# Minibinder edits against a Hippea CHAD domain-containing protein

Target sequence, possibly one domain of the protein: MALEIERRYLLLPLRVEYFLKMFGMNFEKYEIVQSYLLRDGKLGRIRKLNDKYFLTIKKGEGLVREEYEDEITEDIYKNILNSSDDVKTLYKTRYVVNIDSYDYEFDEFEDKLKGLVLLEVEFKNEKEALNFNLNNSLKNVIVKEVTDDRRFDNSNLAISQTLPYL

Starting binder, 81 residues: DNPKKDEYKYRMYLLTKNFKHDEESVEKIRNLIKEIKKDLKDNKSKYTKKEYEEIKSLYSFFKKLFKQIVKEYKEYVKEKQ

Folding the sequences together gives this model.
């Protein structure tokens, strides 16, 4: 789907895999290297997700965004990186858990952003997103909802390389 | 709404965010958890039932978080050897 609808939460700096196993949750794990580059005034994103590579363009911000994503070859991925001078890269491990038919995406950031943990929940439509109530078992780990705080957008995190102050 | 729960959670967030991989950082977290335990014991009557149960739940979660933090700290120290 070209339309992305999500809410975002800042979590306590926990080890997500340990947390999920402790609560008996099944998850899919993805190692992500995500690079941002600015070209002709547009922000592009290339991403290595395990052994796959993607080129992404996002338009908009906050709750509902347009997203266009194509899988690319490793050679194209490397060529884009090597041909770009001002690339901002972040590293994270993503754990995906399906709870009550919602995909919960736990992002544990690495390297210079180590200690940052974000939860994103994906929705099929805006009505579901607006009426969504977070699973009660997660309320102890949520510090704050940051859906509309642009400092927590991955592109801005990649640029700042620092954990935002609350 | 539970102001004390929010305070404890924010304090834990700051301690974990500013963690320096040293004994002082571990002790600060341990001391916060001990403080919450004492608060639950000494001040039960000052909380509504809902407030108390929420703080107790947070305390139980923080103990699990602390075990993870201590484990990672010990691994960090071992690798530096």
């Amino acid at each position: 789907m070209a339309l992305e609808i999500e809410r975002r939460y800042l979590l306590l700096p926990l080890r997500v895999e340990y947390f999920l196993k402790m609560f008996g949750m099944n998850f899919e794990k993805y190692e992500i290297v995500q690079s941002y580059l600015l070209r002709d005034g547009k922000l592009g994103r290339i991403r290595k997700l395990n052994d796959k590579y993607f080129l992404t363009i996002k338009k908009g911000e906050g709750l509902v965004r347009e997203e266009y994503e194509d899988e690319i070859t490793e050679d194209i991925y490397k060529n884009i990186l090597n041909s770009s001078d001002d690339v901002k890269t972040l590293y994270k491990t993503r754990y995906v858990v399906n709870i009550d038919s919602y995909d919960y995406e736990f992002d544990e950031f690495e390297d210079k952003l180590k200690g940052l943990v974000l939860l994103e929940v994906e929705f099929k439509n805006e009505k579901e997103a607006l009426n969504f109530n977070l699973n009660n078992s997660l309320k102890n780990v949520i510090v704050k909802e940051v859906t509309d705080d642009r400092r927590f957008d991955n592109s801005n995190l990649a640029i700042s390389q620092t954990l935002p102050y609350l | 709404d539970n102001p004390k729960k929010d305070e404890y959670k924010y304090r834990m967030y700051l301690l974990t965010k500013n963690f320096k991989h040293d004994e002082e950082s571990v002790e600060k977290i341990r001391n916060l958890i001990k403080e919450i335990k004492k608060d639950l014991k000494d001040n039960k009557s000052k909380y509504t039932k809902k407030e108390y149960e929420e703080i107790k739940s947070l305390y139980s979660f923080f103990k699990k978080l602390f075990k993870q933090i201590v484990k990672e700290y010990k691994e960090y120290v071992k690798e530096k050897q």

The site on the target combines a largely hydrophobic stretch from L10 to F23, a segment from K139 to V143, and the loop residues L163 and L166. The binder meets it with helices 1 and 3. All structures and binding outcomes here come from computation, not experiment. Each variant edits the best design so far and is compared with it.

## L58->F

With L58->F in binder helix 3, predicted binding is weaker. Both side chains rest against target N140, but binder Y10 and M12 lose their contacts, while Y13 and F62 pick up target L12. The bulkier ring may shift the fit. L58 stays.

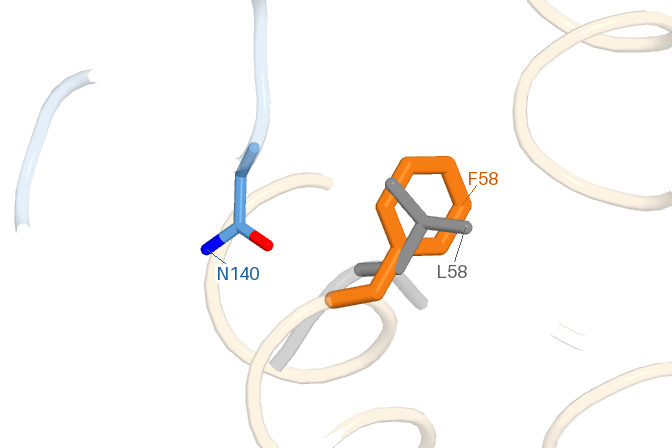
L58->F beside target N140, with the old side chain gray, the new one orange and target residues blue. Dashes in these pictures mark polar contacts in a single prediction; the discussion ignores those that don't recur across predictions.

## K17->Y/S57->M

K17->Y/S57->M, in helices 1 and 3 respectively, comes out behind in the prediction. Originally K17 lies against target L163 and S57 hydrogen-bonds to target N140. Methionine lacks serine's hydroxyl, but the variant has no reliable pose and neither edit can be singled out. Both are dropped.

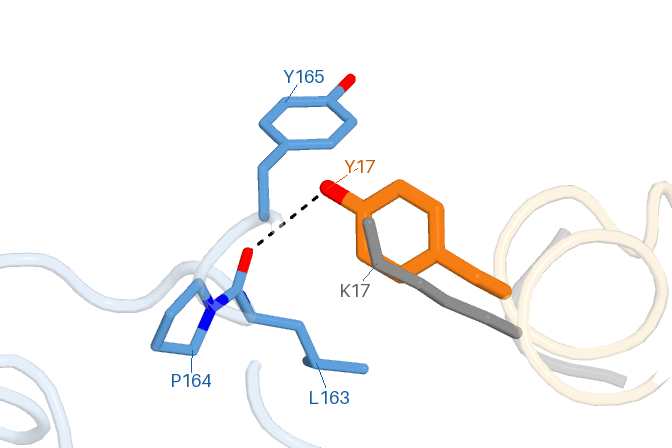
K17->Y with target L163, P164 and Y165.

## K5->Y/E54->Q

Computed binding goes up sharply with K5->Y/E54->Q. In helix 1, K5 only grazes target N140, whereas Y5 hydrogen-bonds to that residue and to the backbone of K139 and N140. In helix 3, Q54 brushes N140, where E54 has no lasting contact. The tyrosine's bonds are the likelier cause, though the edits are not tested separately. Both carry forward.

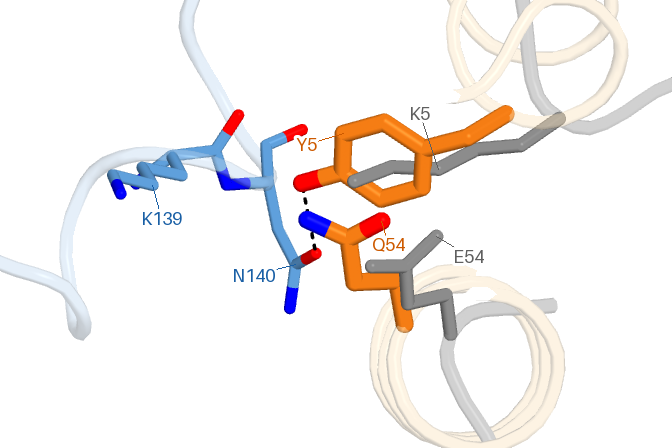
K5->Y/E54->Q with target K139 and N140.

## Y13->H

Y13->H, in helix 1, falls far behind in the prediction. The tyrosine covers target L10, L12, P13, V143 and L166; histidine no longer reaches L12 or P13. A smaller, more polar ring probably fills this hydrophobic patch poorly, and new K17 contacts with target L163 and Y165 do not compensate. Y13 stays.

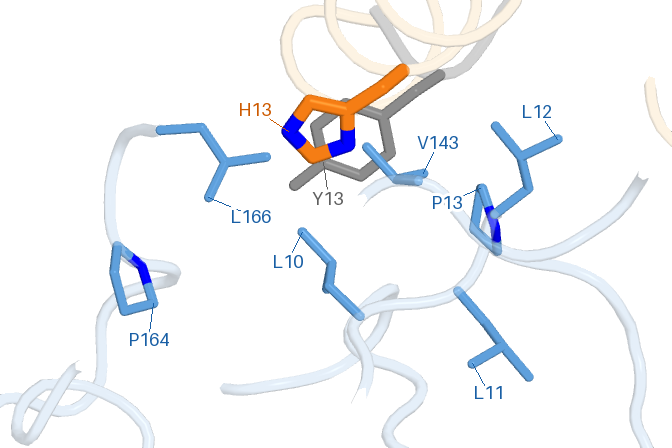
Y13->H among target residues including L10, L12, P13, V143 and L166.

## F61->Y

Predicted binding is much weaker with F61->Y in helix 3. Either ring sits against target F19, F23, N140 and V141, so the contacts alone do not explain the drop. Burying an added hydroxyl in this mostly nonpolar pocket may be costly. F61 is retained.

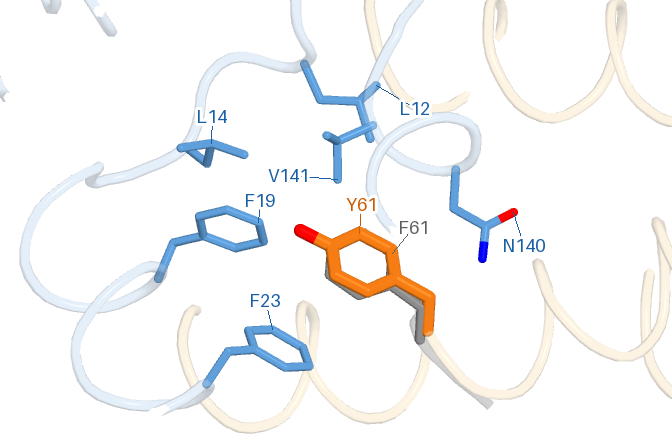
F61->Y with nearby target residues, including F19, F23, N140 and V141.

## K17->N

With K17->N in helix 1, computed binding goes down. Lysine can lay its hydrocarbon stem on target L163, which the short, polar asparagine hardly reaches. Binder Y13 also loses target L12, and F61 loses target F23. The edit is discarded.

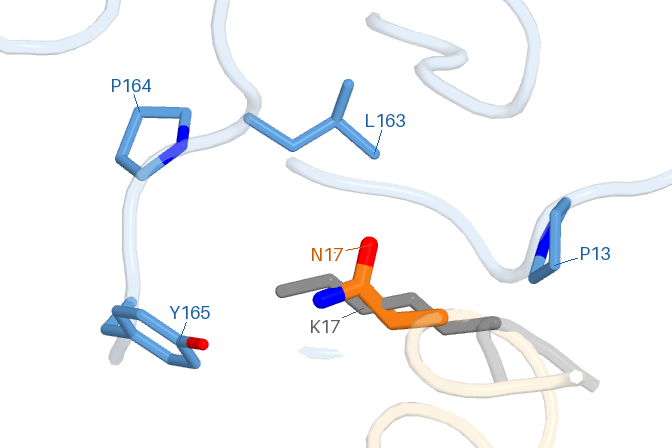
K17->N near target P13, L163, P164 and Y165.

## K9->A

K9->A, in helix 1, makes predicted binding much weaker. The lysine hydrogen-bonds to the backbone of target K139 and I142 and leans on N140. Alanine's methyl group cannot make those bonds, and no dependable pose emerges, suggesting that K9 anchors the binder. It stays.

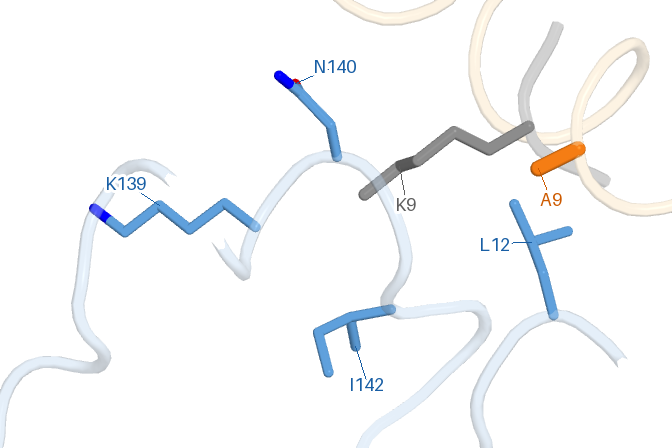
K9->A with target L12, K139, N140 and I142.

## K64->R

K64->R leaves computed binding about level. At this helix 3 position, arginine preserves lysine's contact with target M22 and adds a hydrogen bond to its backbone. That bond may do little more than replace one to water. K64 remains.

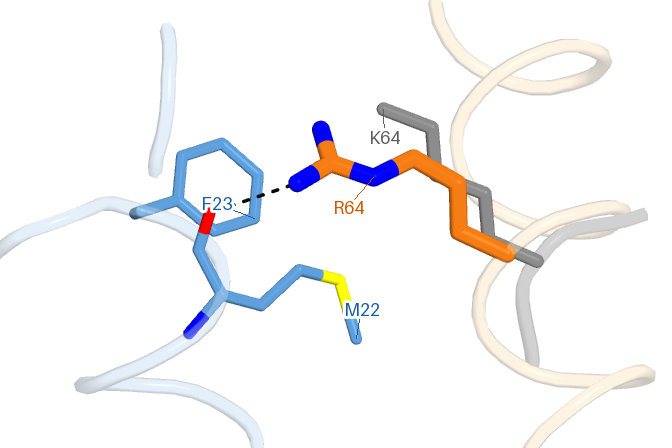
K64->R beside target M22 and F23.

## D1->S

The prediction is essentially unchanged by D1->S. Neither residue, in the loop at the binder's N-terminus, makes a lasting target contact, which fits the indifference to losing this charge. The edit is not kept.

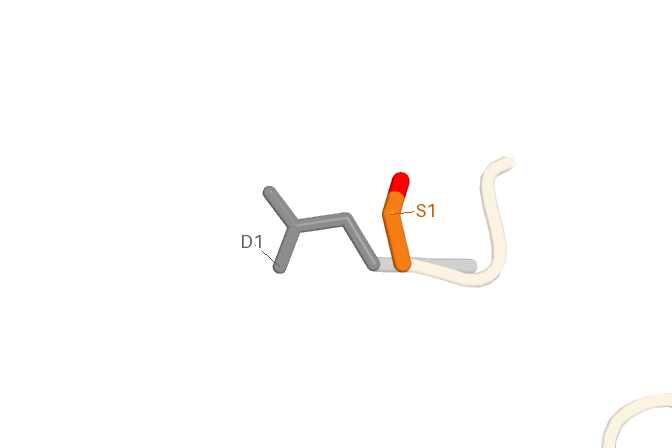
D1->S, with no target residue close enough to draw.

## Y5->Q/K9->Y

Y5->Q/K9->Y comes out far behind in the prediction. It replaces the helix 1 residues that hydrogen-bond to the backbone of target K139, N140 and I142, and the variant has no trustworthy pose. The new side chains can donate hydrogen bonds, but perhaps not with the same geometry. Their separate effects are unknown, and both are dropped.

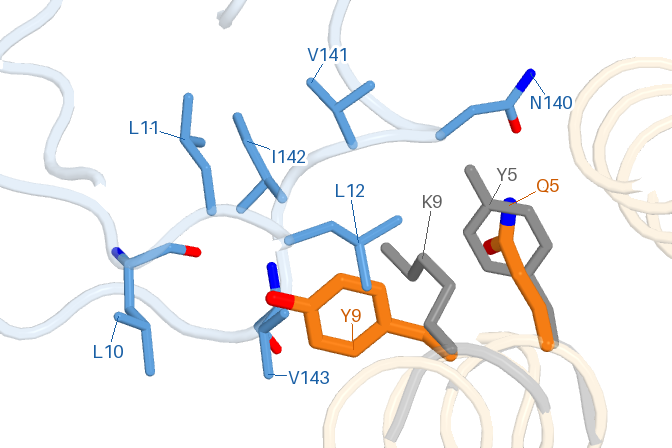
Y5->Q/K9->Y laid onto the earlier design's pose, near target residues including L12, N140 and I142.

## K17->L

Predicted binding is stronger with K17->L in helix 1. Lysine contacts target L163; leucine holds that contact and extends to P13 and G115. A branched, uncharged side chain appears to suit this nonpolar surface better than lysine or asparagine. L17 carries forward.

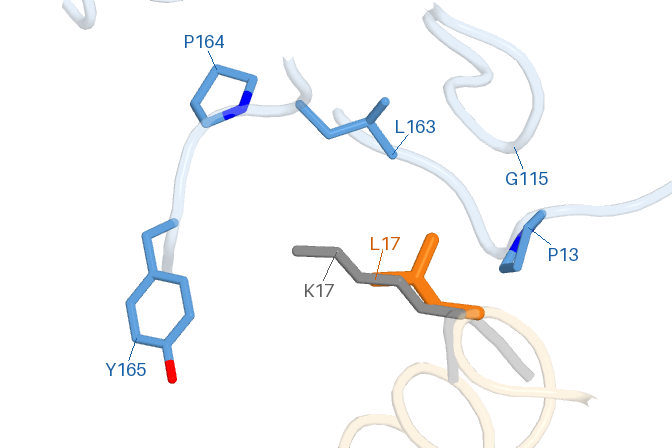
K17->L with target P13, G115, L163, P164 and Y165.

## L17->K/K64->M

Computed binding goes down steeply with L17->K/K64->M. Back in helix 1, lysine touches target L163 and Y165 but gives up P13 and G115. In helix 3, M64 still meets target M22, while binder Y13 and Q68 lose contacts. Undoing the leucine probably explains part of the fall; the share of K64->M is unclear. Neither is kept.

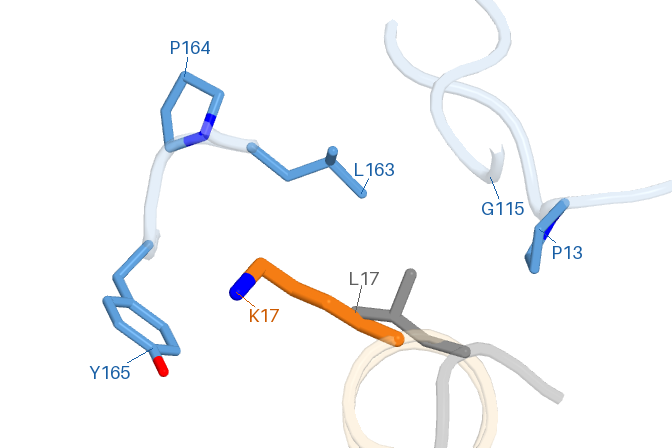
L17->K with target P13, G115, L163, P164 and Y165.

## S57->Y/K64->Y

S57->Y/K64->Y, both in helix 3, gives much weaker predicted binding. Large rings replace the serine bonded to target N140 and the flexible lysine lying on target M22. Crowding is possible, but without a reliable pose the contacts cannot tell. S57 and K64 stay.

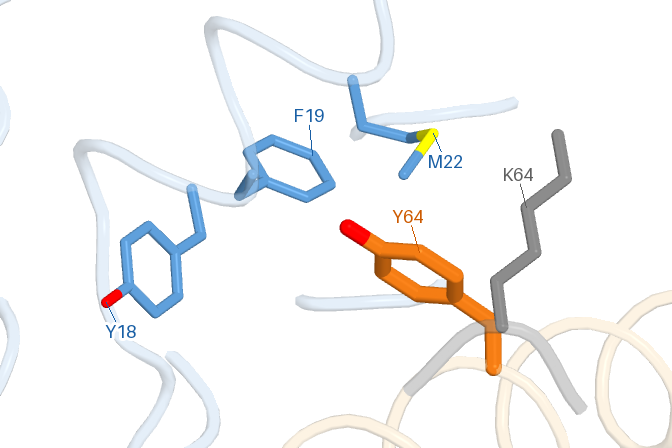
K64->Y near target Y18, F19 and M22.

## I69->T

With I69->T, predicted binding holds roughly steady. Neither side chain at this helix 3 position engages the target consistently. Binder E72 gains a contact with target Y18, to no evident benefit. I69 remains.

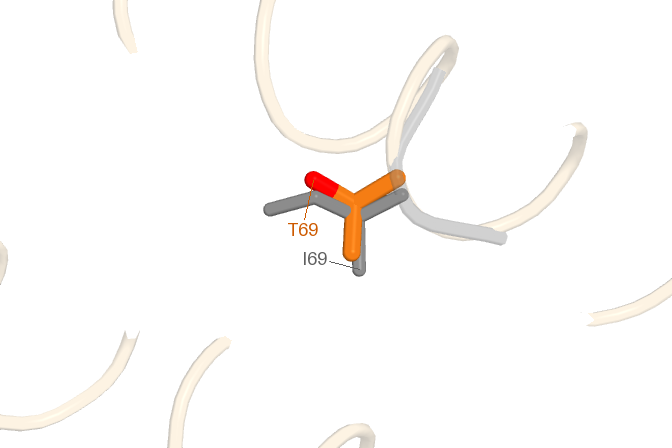
I69->T, with no target residue near enough to show.

## T16->L

T16->L, in helix 1, comes out ahead in the prediction. Threonine touches target P13, while leucine spans both L12 and P13, plausibly burying more of this hydrophobic loop. In helix 3, L65 also picks up target L14, and E72 picks up target Y18. L16 carries forward.

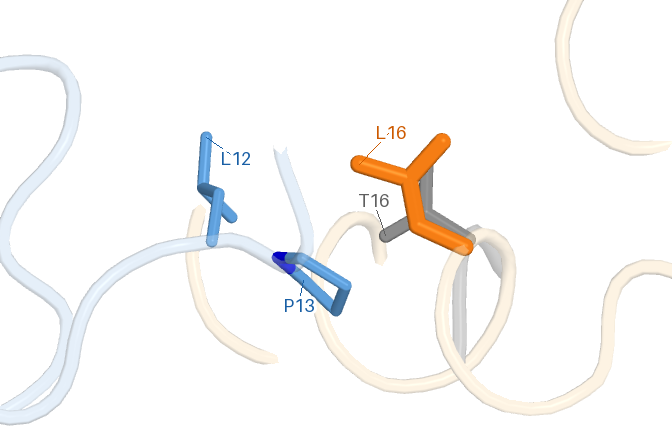
T16->L beside target L12 and P13.

## S45->D

Computed binding is about the same after S45->D. The position lies in helix 2, and neither residue has a stable target contact, so the added charge likely goes unfelt at the interface. S45 stays.

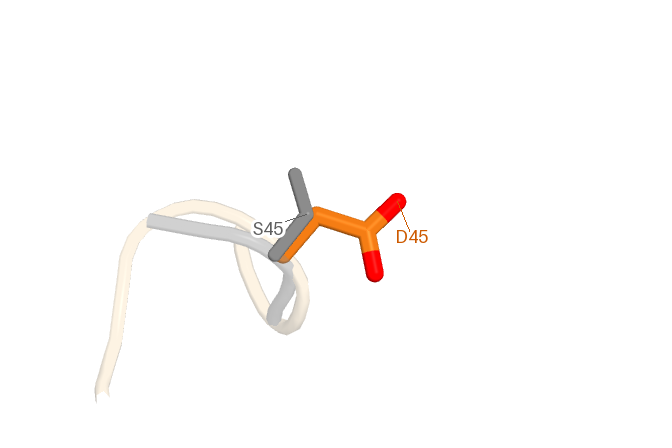
S45->D, with no target residue within drawing range.

## The final design

The best design overall carries K5->Y/T16->L/K17->L/E54->Q. Its predicted binding is much stronger than that of the starting binder, and its interface is modelled with confidence.

Final sequence: DNPKYDEYKYRMYLLLLNFKHDEESVEKIRNLIKEIKKDLKDNKSKYTKKEYEQIKSLYSFFKKLFKQIVKEYKEYVKEKQ

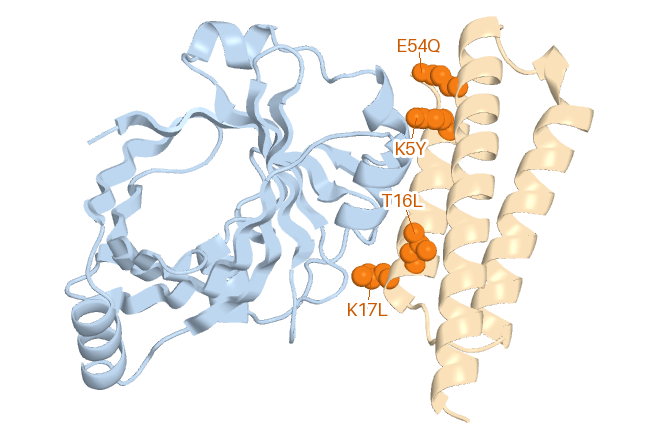
The final complex, with the target pale blue, the binder pale orange and side chains that differ from the start as orange spheres.

## What the target wants

The predictions favor hydrogen-bond donors that reach the target backbone at K139, N140 and I142. Binder K9 supplies one, as does Y5, whose apparent benefit comes paired with Q54. Beside them, the predictions favor hydrophobic coverage: tyrosine at binder position 13 over target L10, L12, P13, V143 and L166, leucine at 16 against L12 and P13, and leucine at 17 against P13, G115 and L163.

On helix 3, they favor phenylalanine at 61, in the pocket lined by target F19, F23 and V141, and leucine over phenylalanine at 58. Lysine and arginine serve about equally at 64. Serine is the cautious choice at 57, although its replacements are tested only alongside other edits.

The changes to avoid, by these predictions, are truncating K9, shrinking Y13 to histidine, adding a hydroxyl to F61, and placing short polar residues at 16 or 17. The edits tried at binder positions 1, 45 and 69, which have no steady hold on the target, make little computed difference.